Target, a Panacea domain-containing protein from bacteria: MFRSQKVLEIISYLLSLNNNKIEKLKLIKELYLIDRASIDETDMSITGDEYFSLPHGPILSNTLNIINDLPNGNEWSEYLEIEQPYIIKLIKPYTYGYLSQRDKFHIKTISDKYKNYTASQLRNYTHSLPEWKEPHGSNRKIYFADIMKALGKSDEEIAYAKEEYDSISGLYKSLGIR

Starting design, a 64-residue minibinder: MIKKYEIFWDDKDKDTVDFLIKRADKTPKDAVLEFVQEFNPPEEIIDRAVDLYRQVRKIWRKQQ

Here is the predicted structure of the unmutated complex.
């Protein structure tokens, strides 16, 4: 389940590690790889977003939409700004109440690993991932199971991850959390 | 038996970890609902509790 406030904290923390600025394409690819690392470790993403294959690599659908809407003002606009159409800037310090120590570990690990990559180099790397498929005139959804298969997870692990996802979704619904 | 050094956690979440490791045999929904009933925590702590419980549950499953 997509957790908008937590994703704002992920982006803000990632930006704080990168001199408060990052190219939008690089940001989206790093967020994808952060989620992928979390799925590898715990069979669950950090963002809860949906993924699609686009010509420039995988995207996070809800995250990308909110980022693209920043110029019109939204709930992230207090902390994030688009500077010259493709740079995402952190404009206000954040206190990271939603981020666990594990979340911060994955964010920092991916940030450090790709610190010196260009956005184009990172895009090219994501094209090599087994779950990415060349789109043919329309976006192609990357299913959670496809990512797990690419990471070498068994059918049993994938089925169990779905059960836990459903349990957690039920929890948030009964607590009225969006 | 799950030990706290097997889990990635922050000192601010000590009480959450202590509570959840005793409930490793429950579903995520049941364990975290019991936590909410006991502590009535804010949403931020609930999100971290879900993350912590997933770590607990994964370790417990490997011991079965």
């Amino acid at each position: 389940m997509f957790r908008s406030q937590k994703v704002l904290e992920i982006i803000s923390y990632l930006l704080s590690l990168n001199n408060n600025k990052i190219e939008k394409l690089k940001l989206i690819k790093e967020l994808y790889l952060i989620d992928r690392a979390s799925i590898d470790e715990t069979d669950m993403s950090i963002t809860g977003d949906e993924y699609f294959s686009l010509p420039h690599g995988p995207i996070l659908s809800n995250t990308l939409n909110i980022i693209n809407d920043l110029p019109n003002g939204n709930e992230w606009s207090e902390y994030l700004e688009i500077e010259q159409p493709y740079i995402i800037k952190l404009i206000k310090p954040y206190t990271y109440g939603y981020l666990s120590q594990r979340d911060k570990f994955h964010i920092k690990t991916i940030s450090d690993k790709y610190k010196n990559y260009t956005a184009s180099q990172l895009r090219n790397y994501t094209h090599s991932l087994p779950e990415w498929k060349e789109p043919h005139g329309s976006n192609r959804k990357i299913y959670f199971a496809d990512i797990m298969k690419a990471l070498g997870k068994s059918d049993e692990e994938i089925a169990y991850a779905k059960e836990e996802y459903d349990s957690i979704s039920g929890l948030y619904k009964s607590l009225g959390i969006r | 038996m799950i030990k706290k050094y097997e889990i990635f956690w922050d000192d601010k979440d000590k009480d959450t970890v202590d509570f959840l490791i005793k409930r490793a045999d429950k579903t995520p929904k049941d364990a975290v609902l019991e936590f909410v009933q006991e502590f009535n925590p804010p949403e931020e702590i609930i999100d971290r509790a879900v993350d912590l419980y997933r770590q607990v549950r994964k370790i417990w499953r490997k011991q079965q």

The binder meets the site mainly through two helices. Helix 2 lies along a largely hydrophobic strip of the target that includes Ile168, Leu171 and Leu175. Helix 3 crosses more polar ground, around the target's Arg3, Glu41 to Met44, Gly97 to Arg102, Tyr160 and Glu164. A binder loop also reaches the target's Gln101, Arg102 and Phe105.

All structures and binding outcomes here are computed, and none has been checked by experiment. Each round makes swaps in the parent, the best binder so far. The partners named for a binder residue always belong to the target.

## Round 1

In the binder, Lys29 hydrogen-bonds through its backbone to Ser167 and touches Gly170 and Leu171. Leu33 rests on Leu171 and Leu175, while Arg48 bonds to Gly97's backbone and lies along Tyr98, Leu99 and Ser100. What follows from changing lysine 29 to asparagine, leucine 33 to valine and arginine 48 to leucine?

Result: Predicted affinity falls sharply, and the parent stays. Asn29 holds only Ser167, while Val33 and Leu48 hardly reach the target. Shortening three side chains probably sacrifices too much contact.

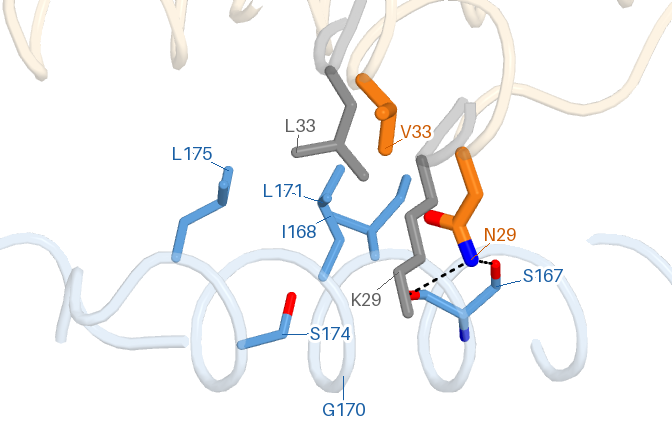
Lysine 29 to asparagine and leucine 33 to valine, with old side chains gray, new ones orange and target residues, including Ser167, Leu171 and Leu175, blue. Only one of the repeated predictions is pictured each time, with dashes for its possible hydrogen bonds; some don't hold up in repeat predictions, and the text doesn't count them.

## Round 2

What if the only swap is arginine 48 to glutamine, beside the target's Gly97 to Ser100 loop?

Result: Predicted binding is weaker. Gln48 keeps the bond to Gly97 but loses the packing, which suggests that arginine's length matters here.

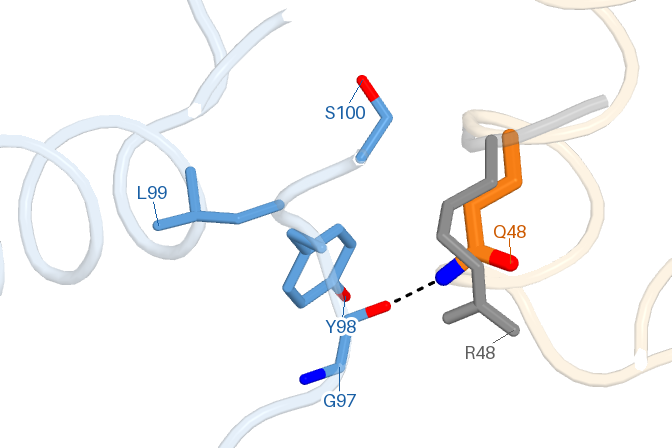
Arginine 48 to glutamine beside the target's Gly97 to Ser100.

## Round 3

The binder's Asp10 bonds through its backbone to Gln101, and Arg61 leans on Tyr160. Asp47 forms a salt bridge with Arg3, hydrogen-bonds to Tyr172 and touches Tyr98. How do aspartate 10 to glutamate, aspartate 47 to glutamine and arginine 61 to tyrosine fare?

Result: Computed binding goes down. All three keep their neighbors, but Gln47 makes neither the salt bridge nor the hydrogen bond, a plausible cost.

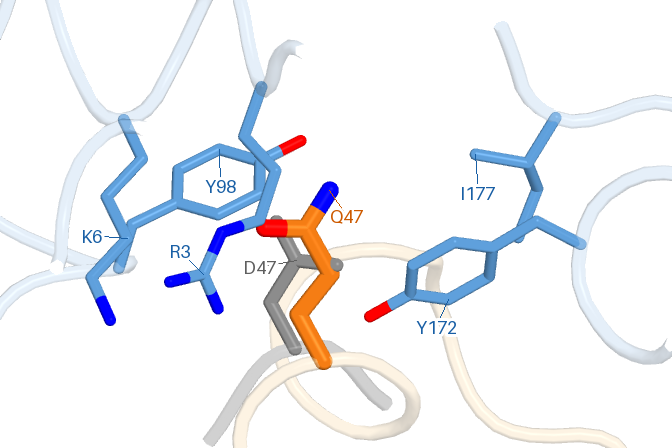
Aspartate 47 to glutamine near the target's Arg3, Tyr98 and Tyr172.

## Round 4

Arg57, on binder helix 3, hydrogen-bonds to Tyr160. What does arginine 57 to valine do?

Result: The swap is expected to hurt. Val57 only grazes Tyr160 and its side chain cannot hydrogen-bond, so this position seems to need reach and a polar tip.

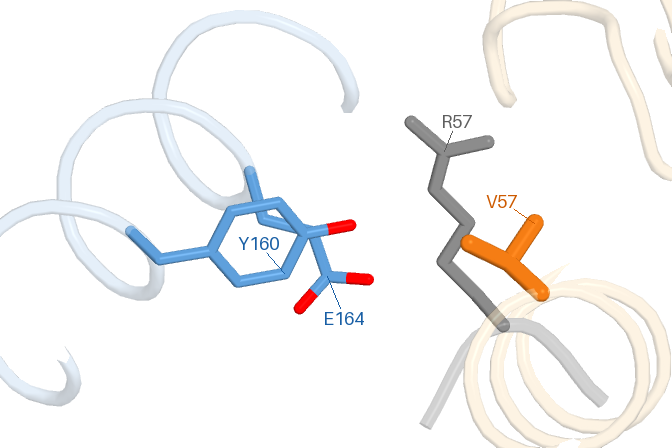
Arginine 57 to valine near the target's Tyr160 and Glu164.

## Round 5

The binder's Trp9 brushes Gln101 and Lys29 sits by Ser167. Asp51 bonds to Ser100 and pairs with Arg102, though it lies near the like-charged Asp103. What happens with tryptophan 9 to leucine, lysine 29 to methionine and aspartate 51 to tryptophan?

Result: Predicted binding is greatly reduced. Leu9 has no lasting contact, Met29 loses Gly170, and Trp51 lies against Met44. Giving up Asp51's polar links may be part of the cause.

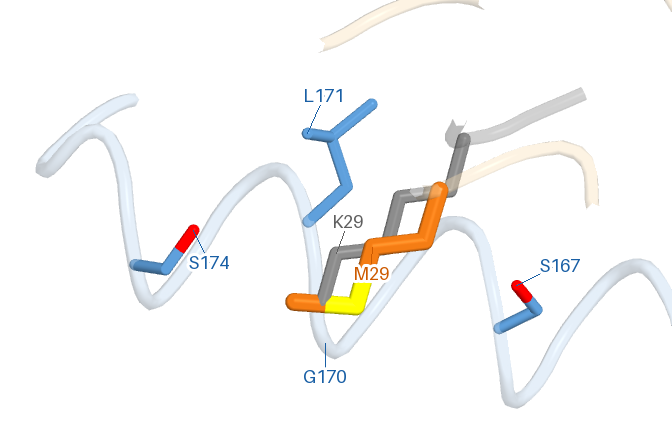
Lysine 29 to methionine near the target's Ser167, Gly170 and Leu171.

## Round 6

The binder's Val50 nestles against Ile168 and Tyr172. How does this patch respond to valine 50 to leucine?

Result: Predicted affinity falls. Leu50 keeps both partners, but the binder's Pro28 and Lys29 lose contacts, as though the extra bulk nudges helix 2 away.

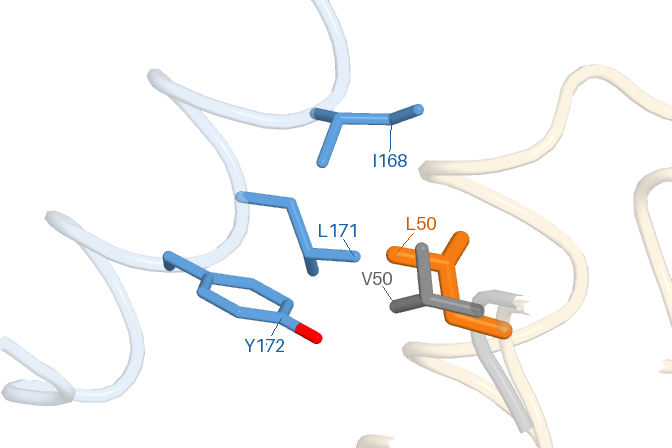
Valine 50 to leucine among the target's Ile168, Leu171 and Tyr172.

## Round 7

The binder's Arg54 bonds to the backbones of Thr42 and Asp43, touches Met44 and Ile168, and pairs with Glu164. Lys29 meets Gly170, and Asp47 pairs with Arg3. What comes of lysine 29 to histidine, aspartate 47 to tryptophan and arginine 54 to lysine?

Result: Computed binding drops steeply. His29 loses Gly170, Trp47 trades polar links for packing, and Lys54 keeps its salt bridge without the backbone bonds. Any of these could contribute.

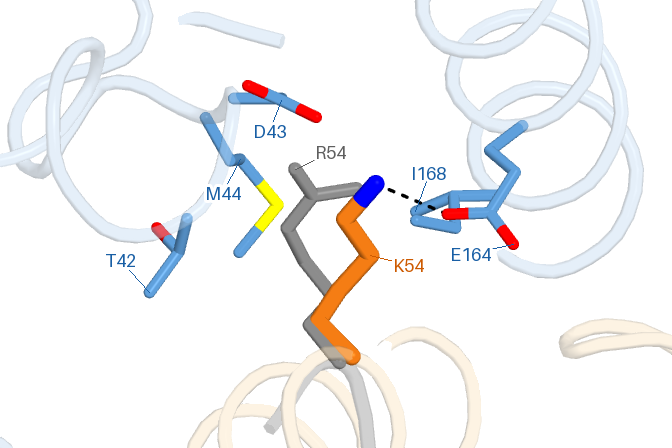
Arginine 54 to lysine near the target's Thr42, Asp43 and Glu164.

## Round 8

The binder's Gln55 rests against the positively charged Arg102. What is the effect of glutamine 55 to aspartate?

Result: Predicted binding is reduced. Asp55 does pair with Arg102, but the binder's Glu43 loses its salt bridge to Arg3 and Pro28 loses packing. Those distant losses may outweigh the gain.

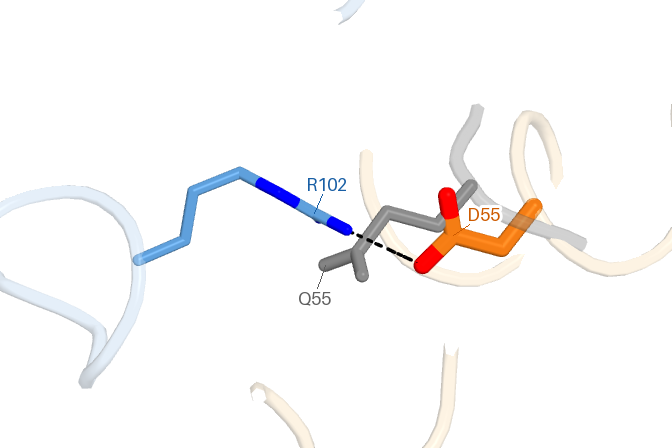
Glutamine 55 to aspartate beside the target's Arg102.

## Round 9

The binder's Leu33 touches Leu171 and Leu175. What about leucine 33 to threonine?

Result: Predicted binding is essentially unchanged, and the parent is kept. Thr33 only skims Leu171, so the original packing here appears dispensable.

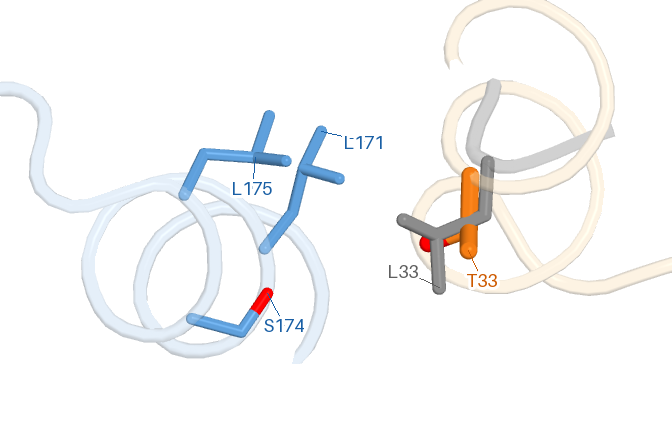
Leucine 33 to threonine near the target's Leu171 and Leu175.

## Round 10

In the binder, Val32 touches Leu171, Arg54 links Thr42 and Asp43 with Glu164, and Gln55 meets Arg102. Where do valine 32 to leucine, arginine 54 to tyrosine and glutamine 55 to tryptophan lead?

Result: Predicted binding is far weaker. Leu32 keeps Leu171, Tyr54 bonds to Glu164's backbone, and Trp55 adds Glu41 and Thr42. Helix 2 loses contacts, perhaps because two adjacent rings alter how the binder sits.

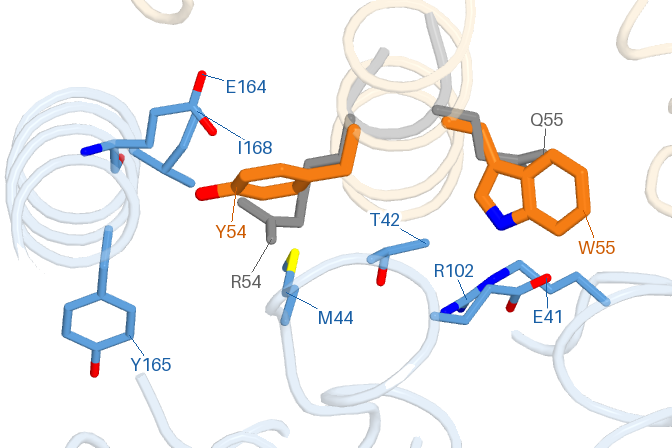
Arginine 54 to tyrosine and glutamine 55 to tryptophan near the target's Glu41, Met44, Arg102 and Glu164.

## Round 11

The binder's Trp9 grazes Gln101, Lys29 lies on Gly170 and Leu171, and Arg48 follows the Gly97 loop. What do tryptophan 9 to phenylalanine, lysine 29 to glutamine and arginine 48 to glutamine bring?

Result: Together they are expected to hurt. Phe9 makes no stable contact, and Gln29 keeps lysine's partners. Gln48 again loses its packing, which, given round 2, could suffice as an explanation.

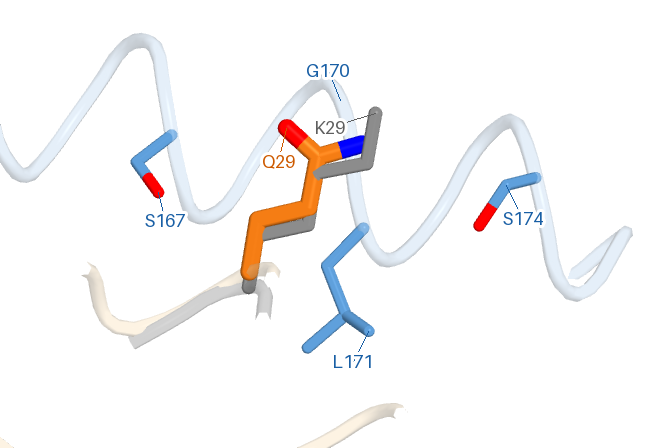
Lysine 29 to glutamine near the target's Ser167, Gly170 and Leu171.

## Round 12

Pro28, on binder helix 2, fits against Glu164, Ser167 and Ile168. Lys29 bonds to Ser167, and Asp10 to Gln101. How does the design take aspartate 10 to asparagine, proline 28 to isoleucine and lysine 29 to arginine?

Result: Computed binding goes down. Ile28 retains only Ile168, while Asn10 and Arg29 make just glancing contact. Proline's compact ring may suit this spot better.

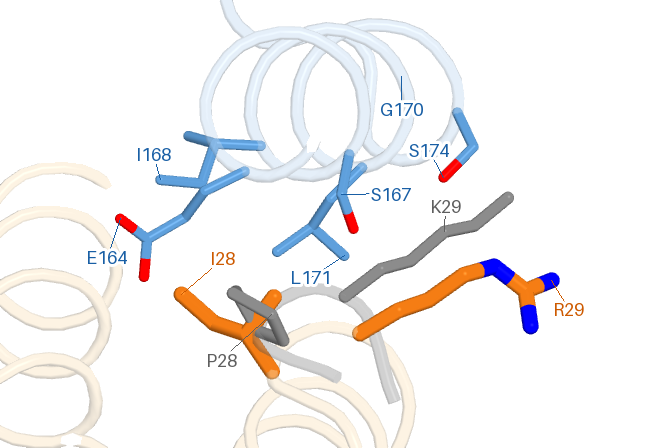
Proline 28 to isoleucine and lysine 29 to arginine near the target's Ser167, Ile168 and Leu171.

## Round 13

The binder's Lys29 bonds to Ser167 and Arg54 to Thr42 and Asp43, while Gln55 touches Arg102. What follows lysine 29 to leucine, arginine 54 to lysine and glutamine 55 to tryptophan?

Result: Predicted affinity falls a long way. Those bonds vanish, although Leu29 still touches Leu171 and Lys54 pairs with Glu164. Trp55 merely brushes Glu41, so the damage may be spread over several positions.

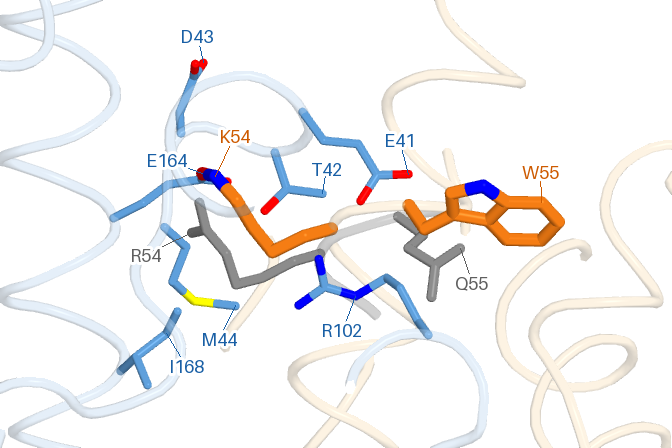
Arginine 54 to lysine and glutamine 55 to tryptophan near the target's Glu41, Thr42, Arg102 and Glu164.

## Round 14

In the binder, Asp10 meets Gln101, Val32 meets Leu171, and Arg54 spans from Thr42 to Glu164. What of aspartate 10 to serine, valine 32 to leucine and arginine 54 to valine?

Result: Predicted binding is weaker. Ser10 lets go, Leu32 keeps Leu171, and Val54 touches Thr42 and Met44 without polar links. The binder's Arg48 also loses Tyr98 and Leu99, which may contribute.

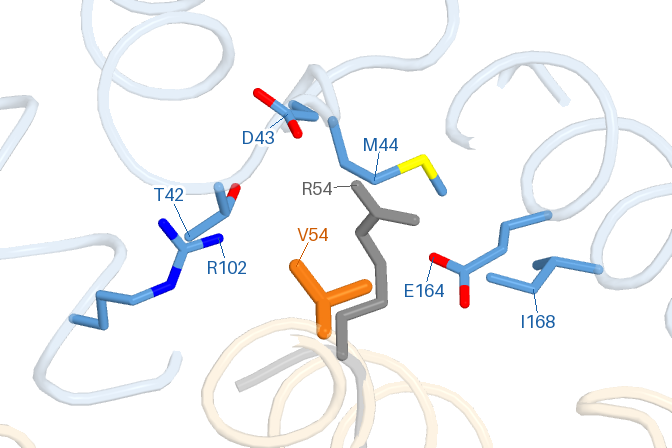
Arginine 54 to valine near the target's Thr42, Met44 and Glu164.

## Round 15

Asp30, on binder helix 2, has no regular partner on the target. What does aspartate 30 to glutamate do?

Result: Predicted binding is improved, and this design becomes the parent. Glu30 has no regular partner either, though the binder's Glu44 now touches Tyr96. The contacts offer little explanation, but glutamate's greater preference for helices might play a part.

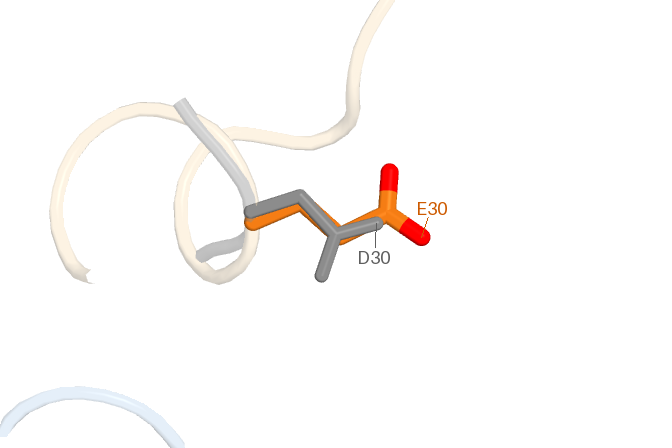
Aspartate 30 to glutamate, with no target residue close enough to draw.

## Round 16

In this parent, Lys29 holds Ser167, Gly170 and Leu171, Glu43 pairs with Arg3 and touches Ile177, and Arg61 leans on Tyr160. How do lysine 29 to glutamine, glutamate 43 to tyrosine and arginine 61 to valine fare?

Result: Computed binding goes down sharply, and the swaps are discarded. Gln29 keeps only Leu171, Tyr43 lies on Gly176 and Ile177, and Val61 scarcely reaches Tyr160. The missing salt bridge and lost packing at the binder's Pro28 are plausible causes.

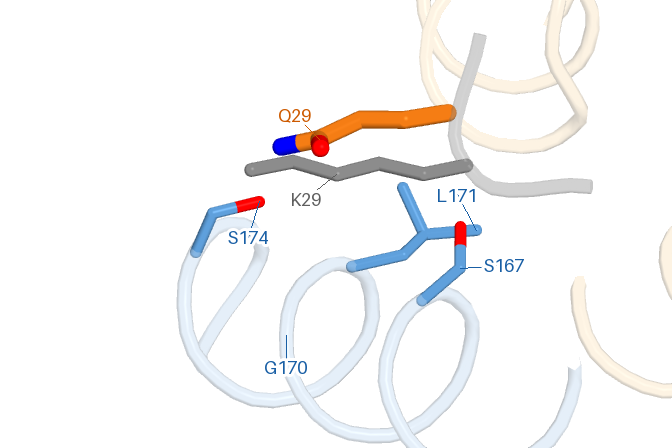
Lysine 29 to glutamine beside the target's Ser167, Leu171 and Ser174.

## Round 17

In the binder's loop, Phe8 touches Gln101, Arg102 and Phe105, and Asp10 now only grazes Gln101. On helix 2, Val32 meets Leu171. What happens with phenylalanine 8 to lysine, aspartate 10 to serine and valine 32 to leucine?

Result: Predicted affinity rises, and all three swaps join Glu30 in the parent. Lys8 forms a salt bridge with Glu41 while still lying against Arg102 and Phe105. Ser10 and Leu32 leave their contacts unchanged, so the bridge is an appealing explanation, though it is not tested alone.

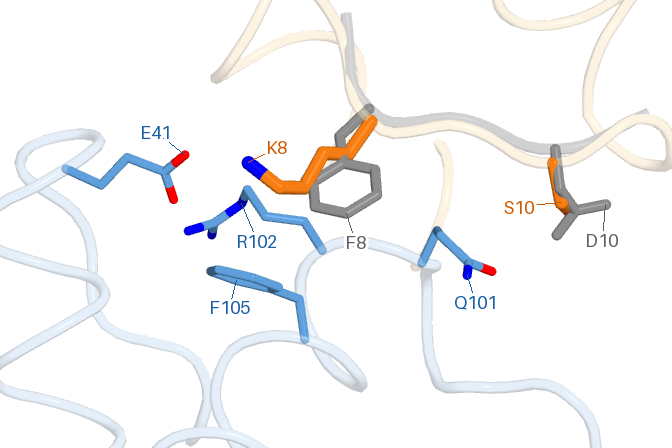
Phenylalanine 8 to lysine and aspartate 10 to serine near the target's Glu41, Gln101, Arg102 and Phe105.

## Round 18

The binder's Gln37 and Pro42 have no lasting contacts, while Arg54 still bonds to Thr42 and Asp43 and pairs with Glu164. What comes of glutamine 37 to lysine, proline 42 to serine and arginine 54 to valine?

Result: Predicted binding is stronger, and all three are kept. Lys37 and Ser42 gain no stable partners, and Val54 simply rests on Thr42 and Met44. The contacts do not explain the gain. Val54 also appears in round 14, so the accompanying swaps seem to matter.

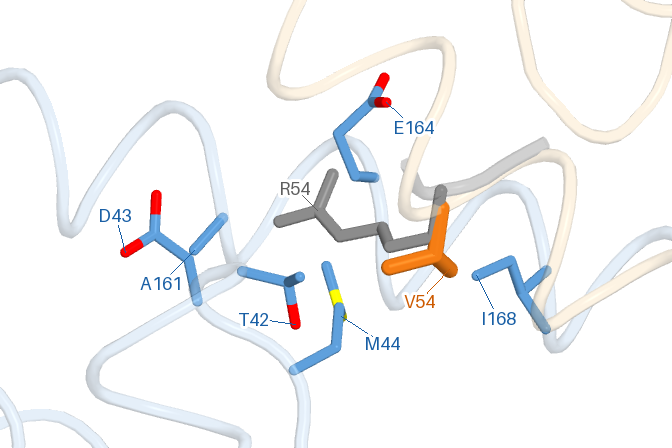
Arginine 54 to valine among the target's Thr42, Met44, Ala161 and Glu164.

## The resulting design

The best design, from round 18: MIKKYEIKWSDKDKDTVDFLIKRADKTPKEALLEFVKEFNPSEEIIDRAVDLYVQVRKIWRKQQ

It carries Lys8, Ser10, Glu30, Leu32, Lys37, Ser42 and Val54, and its predicted binding is far stronger than that of the starting design.

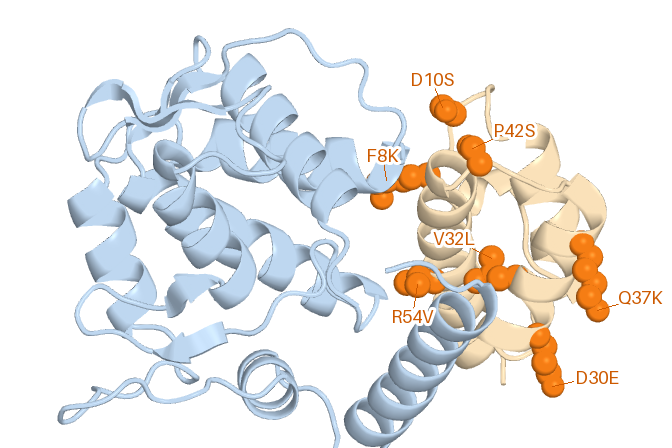
The whole final complex, with the target pale blue, the binder pale orange and the side chains that differ from the start as orange spheres.

## What this target wants

On binder helix 2, the predictions favor a close fit to the target's Ser167 to Leu175 stretch, through compact Pro28, Lys29 and hydrophobic residues at 32 and 36. Position 33 tolerates threonine. Away from the interface, glutamate is preferred to aspartate at 30.

On helix 3, single swaps support a long arginine at 48, a small valine at 50, glutamine over aspartate at 55, and arginine at 57, which ends up bonding to Tyr160 and pairing with Glu164. Combined swaps suggest keeping acids at 43 and 47 for the target's Arg3, and at 51 for its Arg102. They also suggest that lysine at 8 suits the target's Glu41, and that valine can serve at 54 in a suitable setting.

The predictions disfavor shortening the binder's Arg48 or Arg57, enlarging Val50, and combinations that put bulky aromatics at 43, 47, 51, 54 or 55.